# Substitutions in a minibinder against a SHOCT domain-containing protein

The target was a SHOCT domain-containing protein from Liquorilactobacillus.

Target sequence, possibly one domain of the protein: MGLMDKIKESIKAEEEKAQEKIKIERENKKFQAELAKEFPKNEKKLNSYLKYNDSLKAFGINLLFGIPGKIIKYEDLSSFELQQDGETITKGGLGRAIVFGAATGGIGAIVGGITGKKSASSVNTETKIKVVSKSETANVSYIIFNQKKLKKNSNTYKQIAIEVDKTLAFLQNVIDEQSKEMNVEKVGNPSSVADEIKKFKELADSGVITQEEFEAKKKQLLGL

Starting binder sequence: MSKFDGLTDEDREELFEELMDLVRGRVEAQGLSDYAEEAVREKLEKMDGDELAEALYKFLEQQ

All structures and effects on binding were computed rather than measured.

## 1. Y35Q

Binder Y35, in helix 2, lay against target Q32 and A36 and was replaced with glutamine. Predicted binding was reduced relative to the starting design. The variant could not be placed reliably on the target, perhaps because a flexible amide made a poor substitute for the broad aromatic ring.

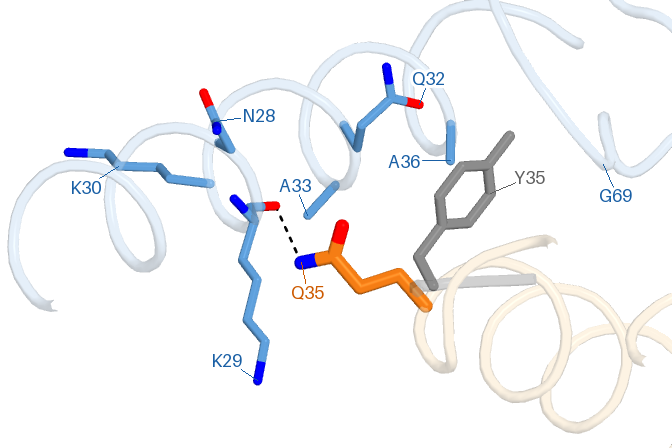
Y35Q is shown with the old side chain in gray, the new one in orange, and target residues, including Q32, A33 and A36, in blue. Only one of the repeated predictions is pictured each time, with dashes for its possible hydrogen bonds; the description keeps to bonds found in a majority of the models.

## 2. Y35I

The same tyrosine, beside target Q32 and A36, was changed to isoleucine. This variant was predicted to bind more weakly, and its placement was also uncertain. Hydrophobicity alone seemed insufficient here, suggesting that the ring's shape or reach mattered.

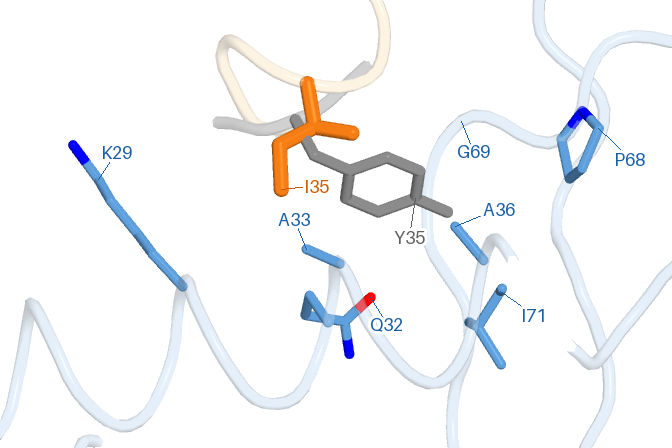
Y35I is shown near target Q32, A33 and A36.

## 3. A55W

Binder A55 in helix 3, which contacted target F65, became tryptophan. The substitution was predicted to be deleterious. No dependable binding geometry emerged, possibly because an indole could not fit where a methyl group had met the target's ring.

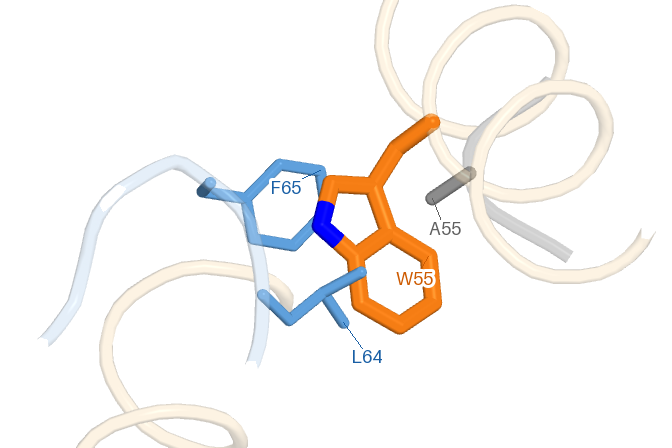
A55W is overlaid on the earlier design's pose beside target L64 and F65.

## 4. V27R

Arginine replaced binder V27, a helix 1 residue resting against target L63. Predicted binding was unchanged, and valine was retained. Arginine still met L63, plausibly through the nonpolar part of its side chain. Elsewhere, gains such as binder V23 reaching L63 came with the loss of the contact between binder K43 and target I67.

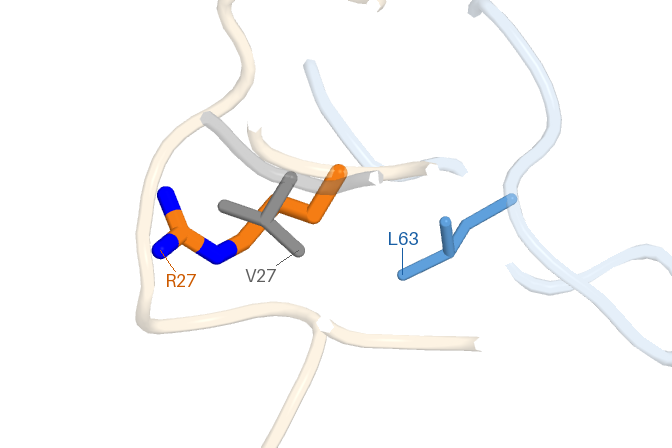
V27R is shown beside target L63.

## 5. Q62L

Binder Q62 in helix 3 only grazed target L64. Changing it to leucine was predicted to be neutral, and the substitution was not kept. Leucine merely brushed target K148, so the position probably lay too far out for added hydrophobicity to help.

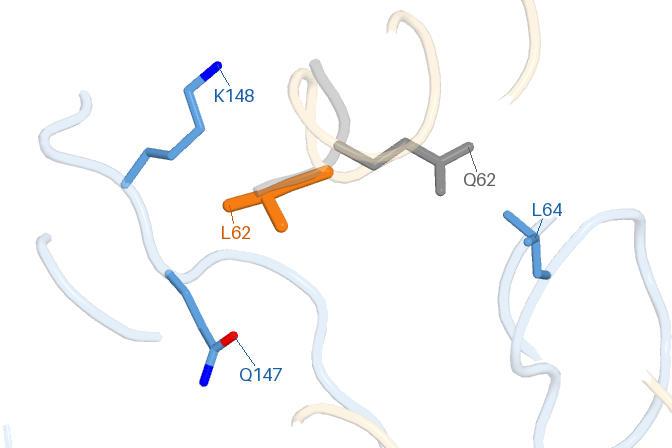
Q62L is shown with target L64, Q147 and K148.

## 6. Q63M

The binder's terminal Q63, in marginal contact with target N146, Q147 and K148, was changed to methionine. Predicted binding stayed about the same, so glutamine remained. M63 formed a backbone hydrogen bond with target K148, and binder G31 formed one with target S141, but neither brought an evident benefit.

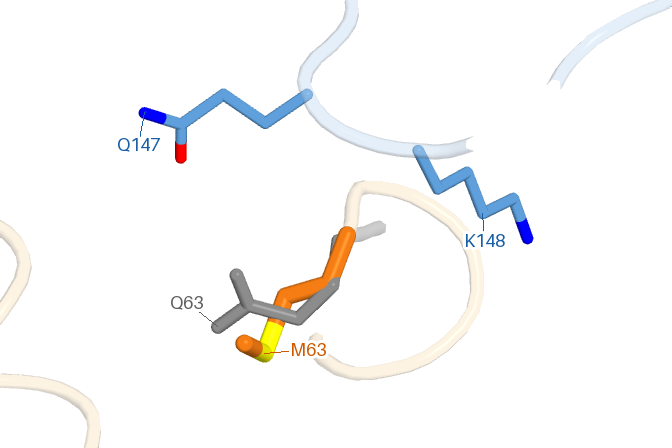
Q63M is shown beside target Q147 and K148.

## 7. L32H

Binder L32, in the loop between helices 1 and 2, nestled against target I61, L63 and G69. With histidine there, predicted binding was reduced. The bound arrangement became uncertain, and the polar imidazole may have been ill suited to this largely nonpolar patch.

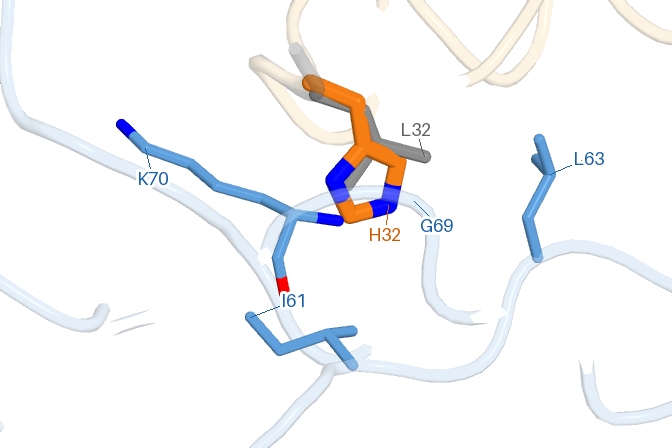
L32H is shown among target I61, L63, G69 and K70.

## 8. D34E

Binder D34 in helix 2, which leaned on target K29, was lengthened to glutamate. The substitution was predicted to be neutral, leaving the starting sequence as the best design so far. Glutamate kept the negative charge but only skimmed K29, suggesting that close packing there contributed little.

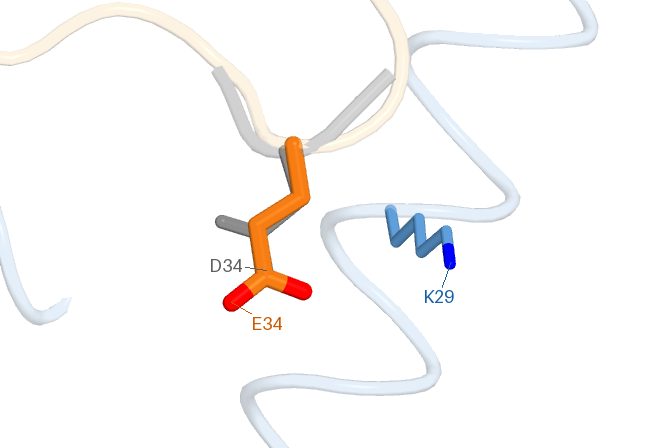
D34E is shown beside target K29.

## 9. L32F

Phenylalanine replaced binder L32 at its contact with target I61, L63 and G69. Predicted binding was greatly improved, and this variant became the best design so far.

F32 preserved those contacts and also reached target K70 and S141. Binder Q30 gained a hydrogen bond to the backbone of target N62, while binder S33 lost its contact with target Q32 and its hydrogen bonding to G69. The larger nonpolar ring probably covered the patch well enough to outweigh those losses, without histidine's cost of burying polar atoms.

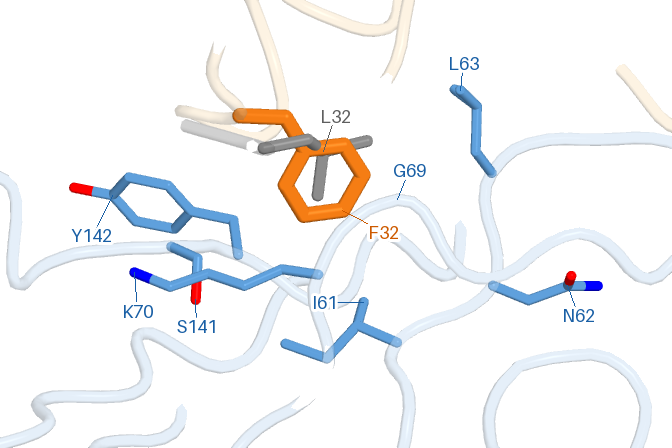
L32F is shown with target I61, L63, G69, K70 and S141.

## 10. F32Y

Binder F32, now touching target I61, L63, G69, K70 and S141, was changed to tyrosine. The variant was predicted to bind more weakly, so phenylalanine stayed. The binder shifted, setting Y32 against target N62, L64 and G69 and drawing binder R26 and V27 away from L63. As with histidine, a polar group on the ring appeared hard to accommodate in the original site.

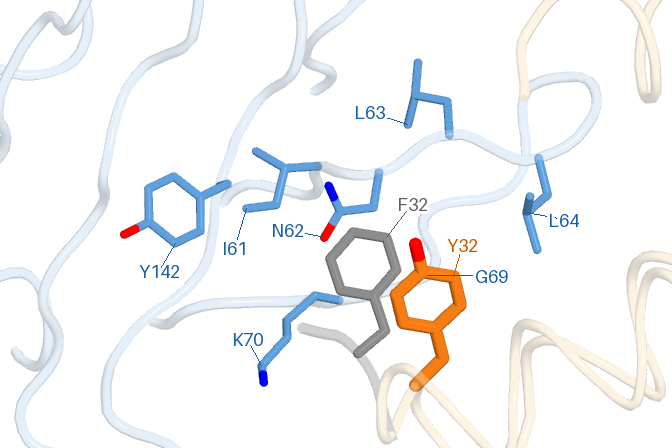
F32Y is shown among target I61, N62, L63, L64 and G69.

## 11. L44M

In the design carrying L32F, methionine replaced binder L44, a helix 2 residue contacting target F65. Predicted binding improved, and L44M was carried forward.

M44 still met F65, now joined by binder V40. Binder L19 reached target L64, and binder S33 regained a backbone hydrogen bond with target G69, although binder Q30 and F32 lost their links to target N62 and S141, respectively. Unbranched, flexible methionine may have let the surrounding side chains settle more closely around F65.

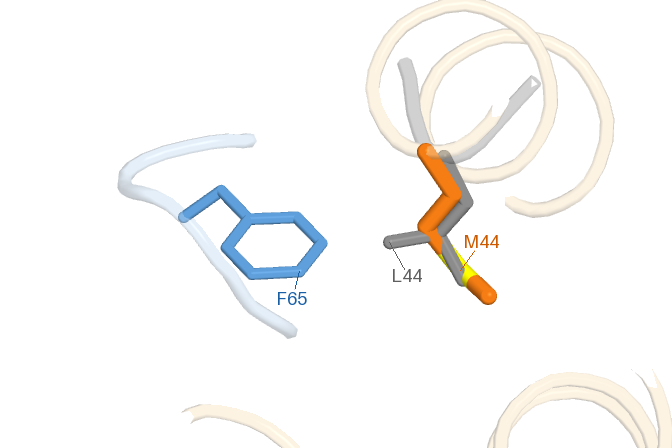
L44M is shown beside target F65.

## 12. A36L

Binder A36 in helix 2 sat against target G69 and was enlarged to leucine. This was predicted to be strongly deleterious. Leucine contacted target L64 and I67 instead, while binder R26 left target L63 and binder Q30 lost its backbone pairing with target Y142. Alanine facing glycine allows a very close approach, which the extra bulk probably prevented.

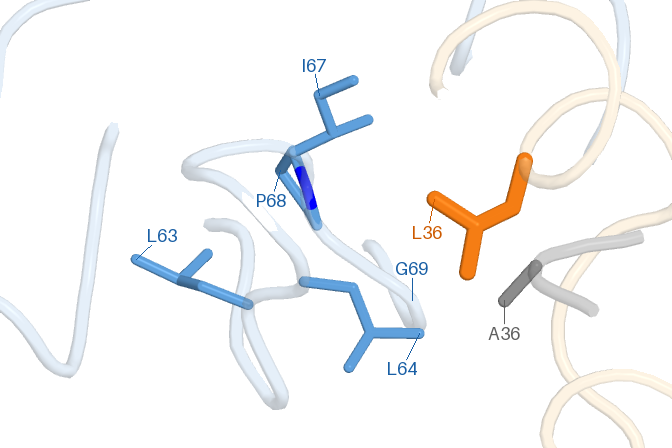
A36L is shown with target L64, I67 and G69.

## 13. Q63E

Glutamate was tried at binder Q63, which lightly touched target Q147 and K148. Predicted binding was unchanged, and the substitution was dropped. E63 hydrogen-bonded to K148 through its backbone, with no salt bridge seen. A chain end may be too mobile and exposed to profit from a nearby opposite charge.

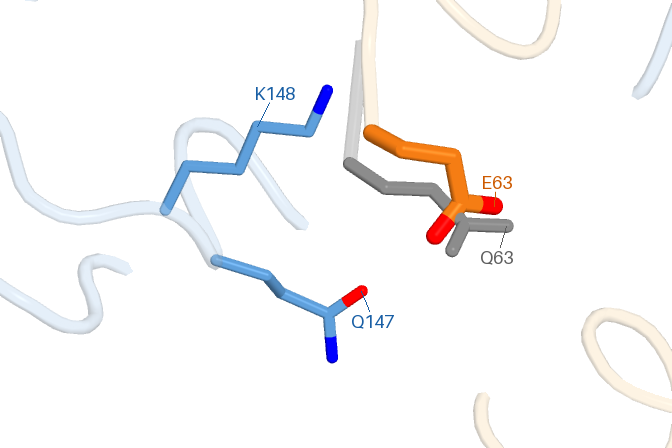
Q63E is shown near target Q147 and K148.

## 14. A36M

Binder A36, facing target G69, was next replaced with methionine. Predicted binding was sharply reduced. The binder moved, with M36 spreading over target L64, I67, P68 and G69. Binder R26 again lost target L63, and the backbone pairing of binder Q30 with target Y142 broke. Even a flexible side chain seemed too large for this space.

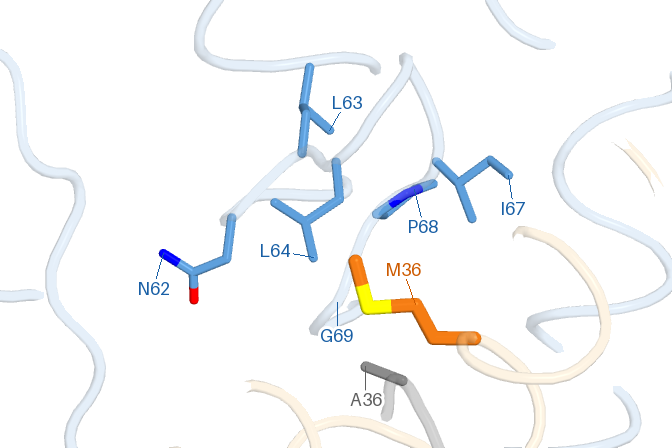
A36M is shown among target L64, I67, P68 and G69.

## 15. M47N

Binder M47, a loop residue lying against target F65, became asparagine. The variant was predicted to bind much more weakly. No reliable complex was obtained, and the short polar side chain likely removed part of the hydrophobic cover around F65.

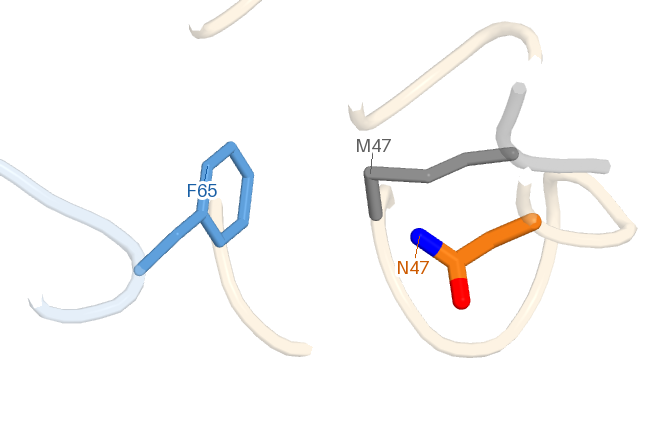
M47N is overlaid on the earlier design's pose beside target F65.

## 16. A39Q

Glutamine replaced binder A39, which contacted target I67 from helix 2. The substitution was predicted to be beneficial and joined L32F and L44M in the best design so far. Q39 kept the I67 contact, and neighboring binder E38 gained a salt bridge with target K29. The benefit may have come from that charge pair or from the longer side chain fitting better along I67.

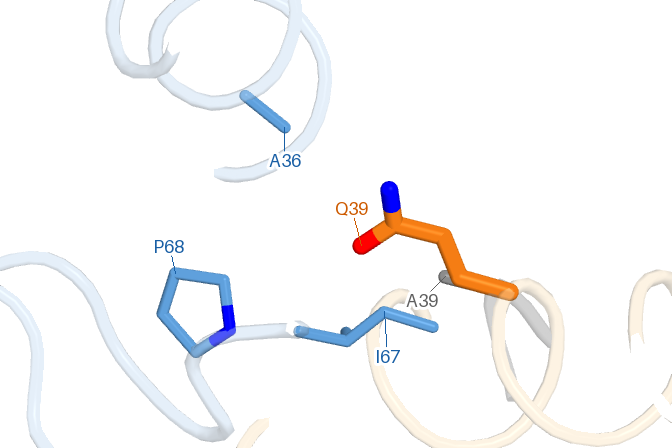
A39Q is shown with target A36, I67 and P68.

## 17. A29L

Binder A29 in helix 1, which made only glancing contact with target Y142, was changed to leucine. Predicted binding was reduced. Leucine found no consistent partner, binder L19 and V23 lost contact with target L64 and L63, respectively, and binder L60 lost its hydrogen bond to target K148. The contacts did not explain why the effect spread so far.

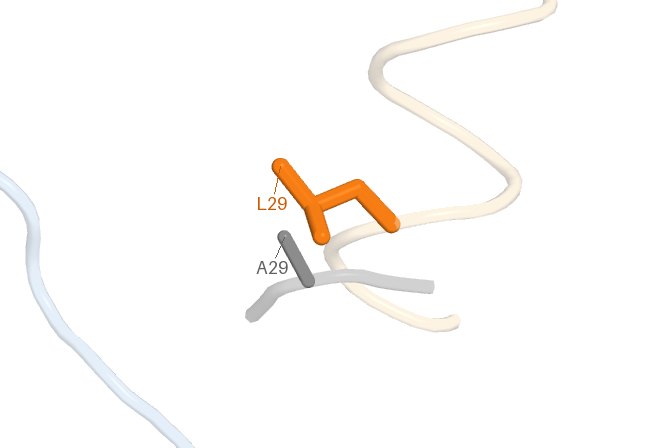
A29L is shown with no target residue near enough to be drawn.

## The resulting design and what the predictions favored

The best design overall combined L32F, A39Q and L44M and was predicted to bind much more tightly than the starting design.

Final binder sequence: MSKFDGLTDEDREELFEELMDLVRGRVEAQGFSDYAEEQVREKMEKMDGDELAEALYKFLEQQ

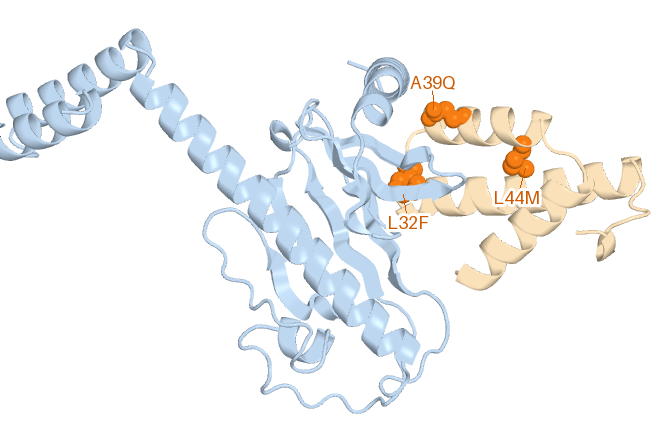
The final complex is shown with the target in pale blue, the binder in pale orange, and the side chains changed by L32F, A39Q and L44M as orange spheres.

The predictions favored nonpolar cover for the target's hydrophobic stretch of L63, L64 and F65. Binder V23, R26, V27 and F32 surrounded L63, binder L19 and F59 met L64, and binder V40, K43, M44, M47 and A55 enclosed F65. Phenylalanine was the best residue tried at binder position 32, and methionine was preferred at 44 and 47.

Around this core, the predictions favored tyrosine at binder position 35, a small alanine at 36 and glutamine at 39. Modelled backbone hydrogen bonds joined binder Q30 and S33 to target Y142 and G69, respectively, and binder E38 paired with target K29.

The changes to avoid in the binder, by these predictions, were polar rings at 32, loss of the ring at 35, a short polar residue at 47, and added bulk at 29, 55 and especially 36. The substitutions tried at 27, 34, 62 and 63 were tolerated but offered no predicted gain.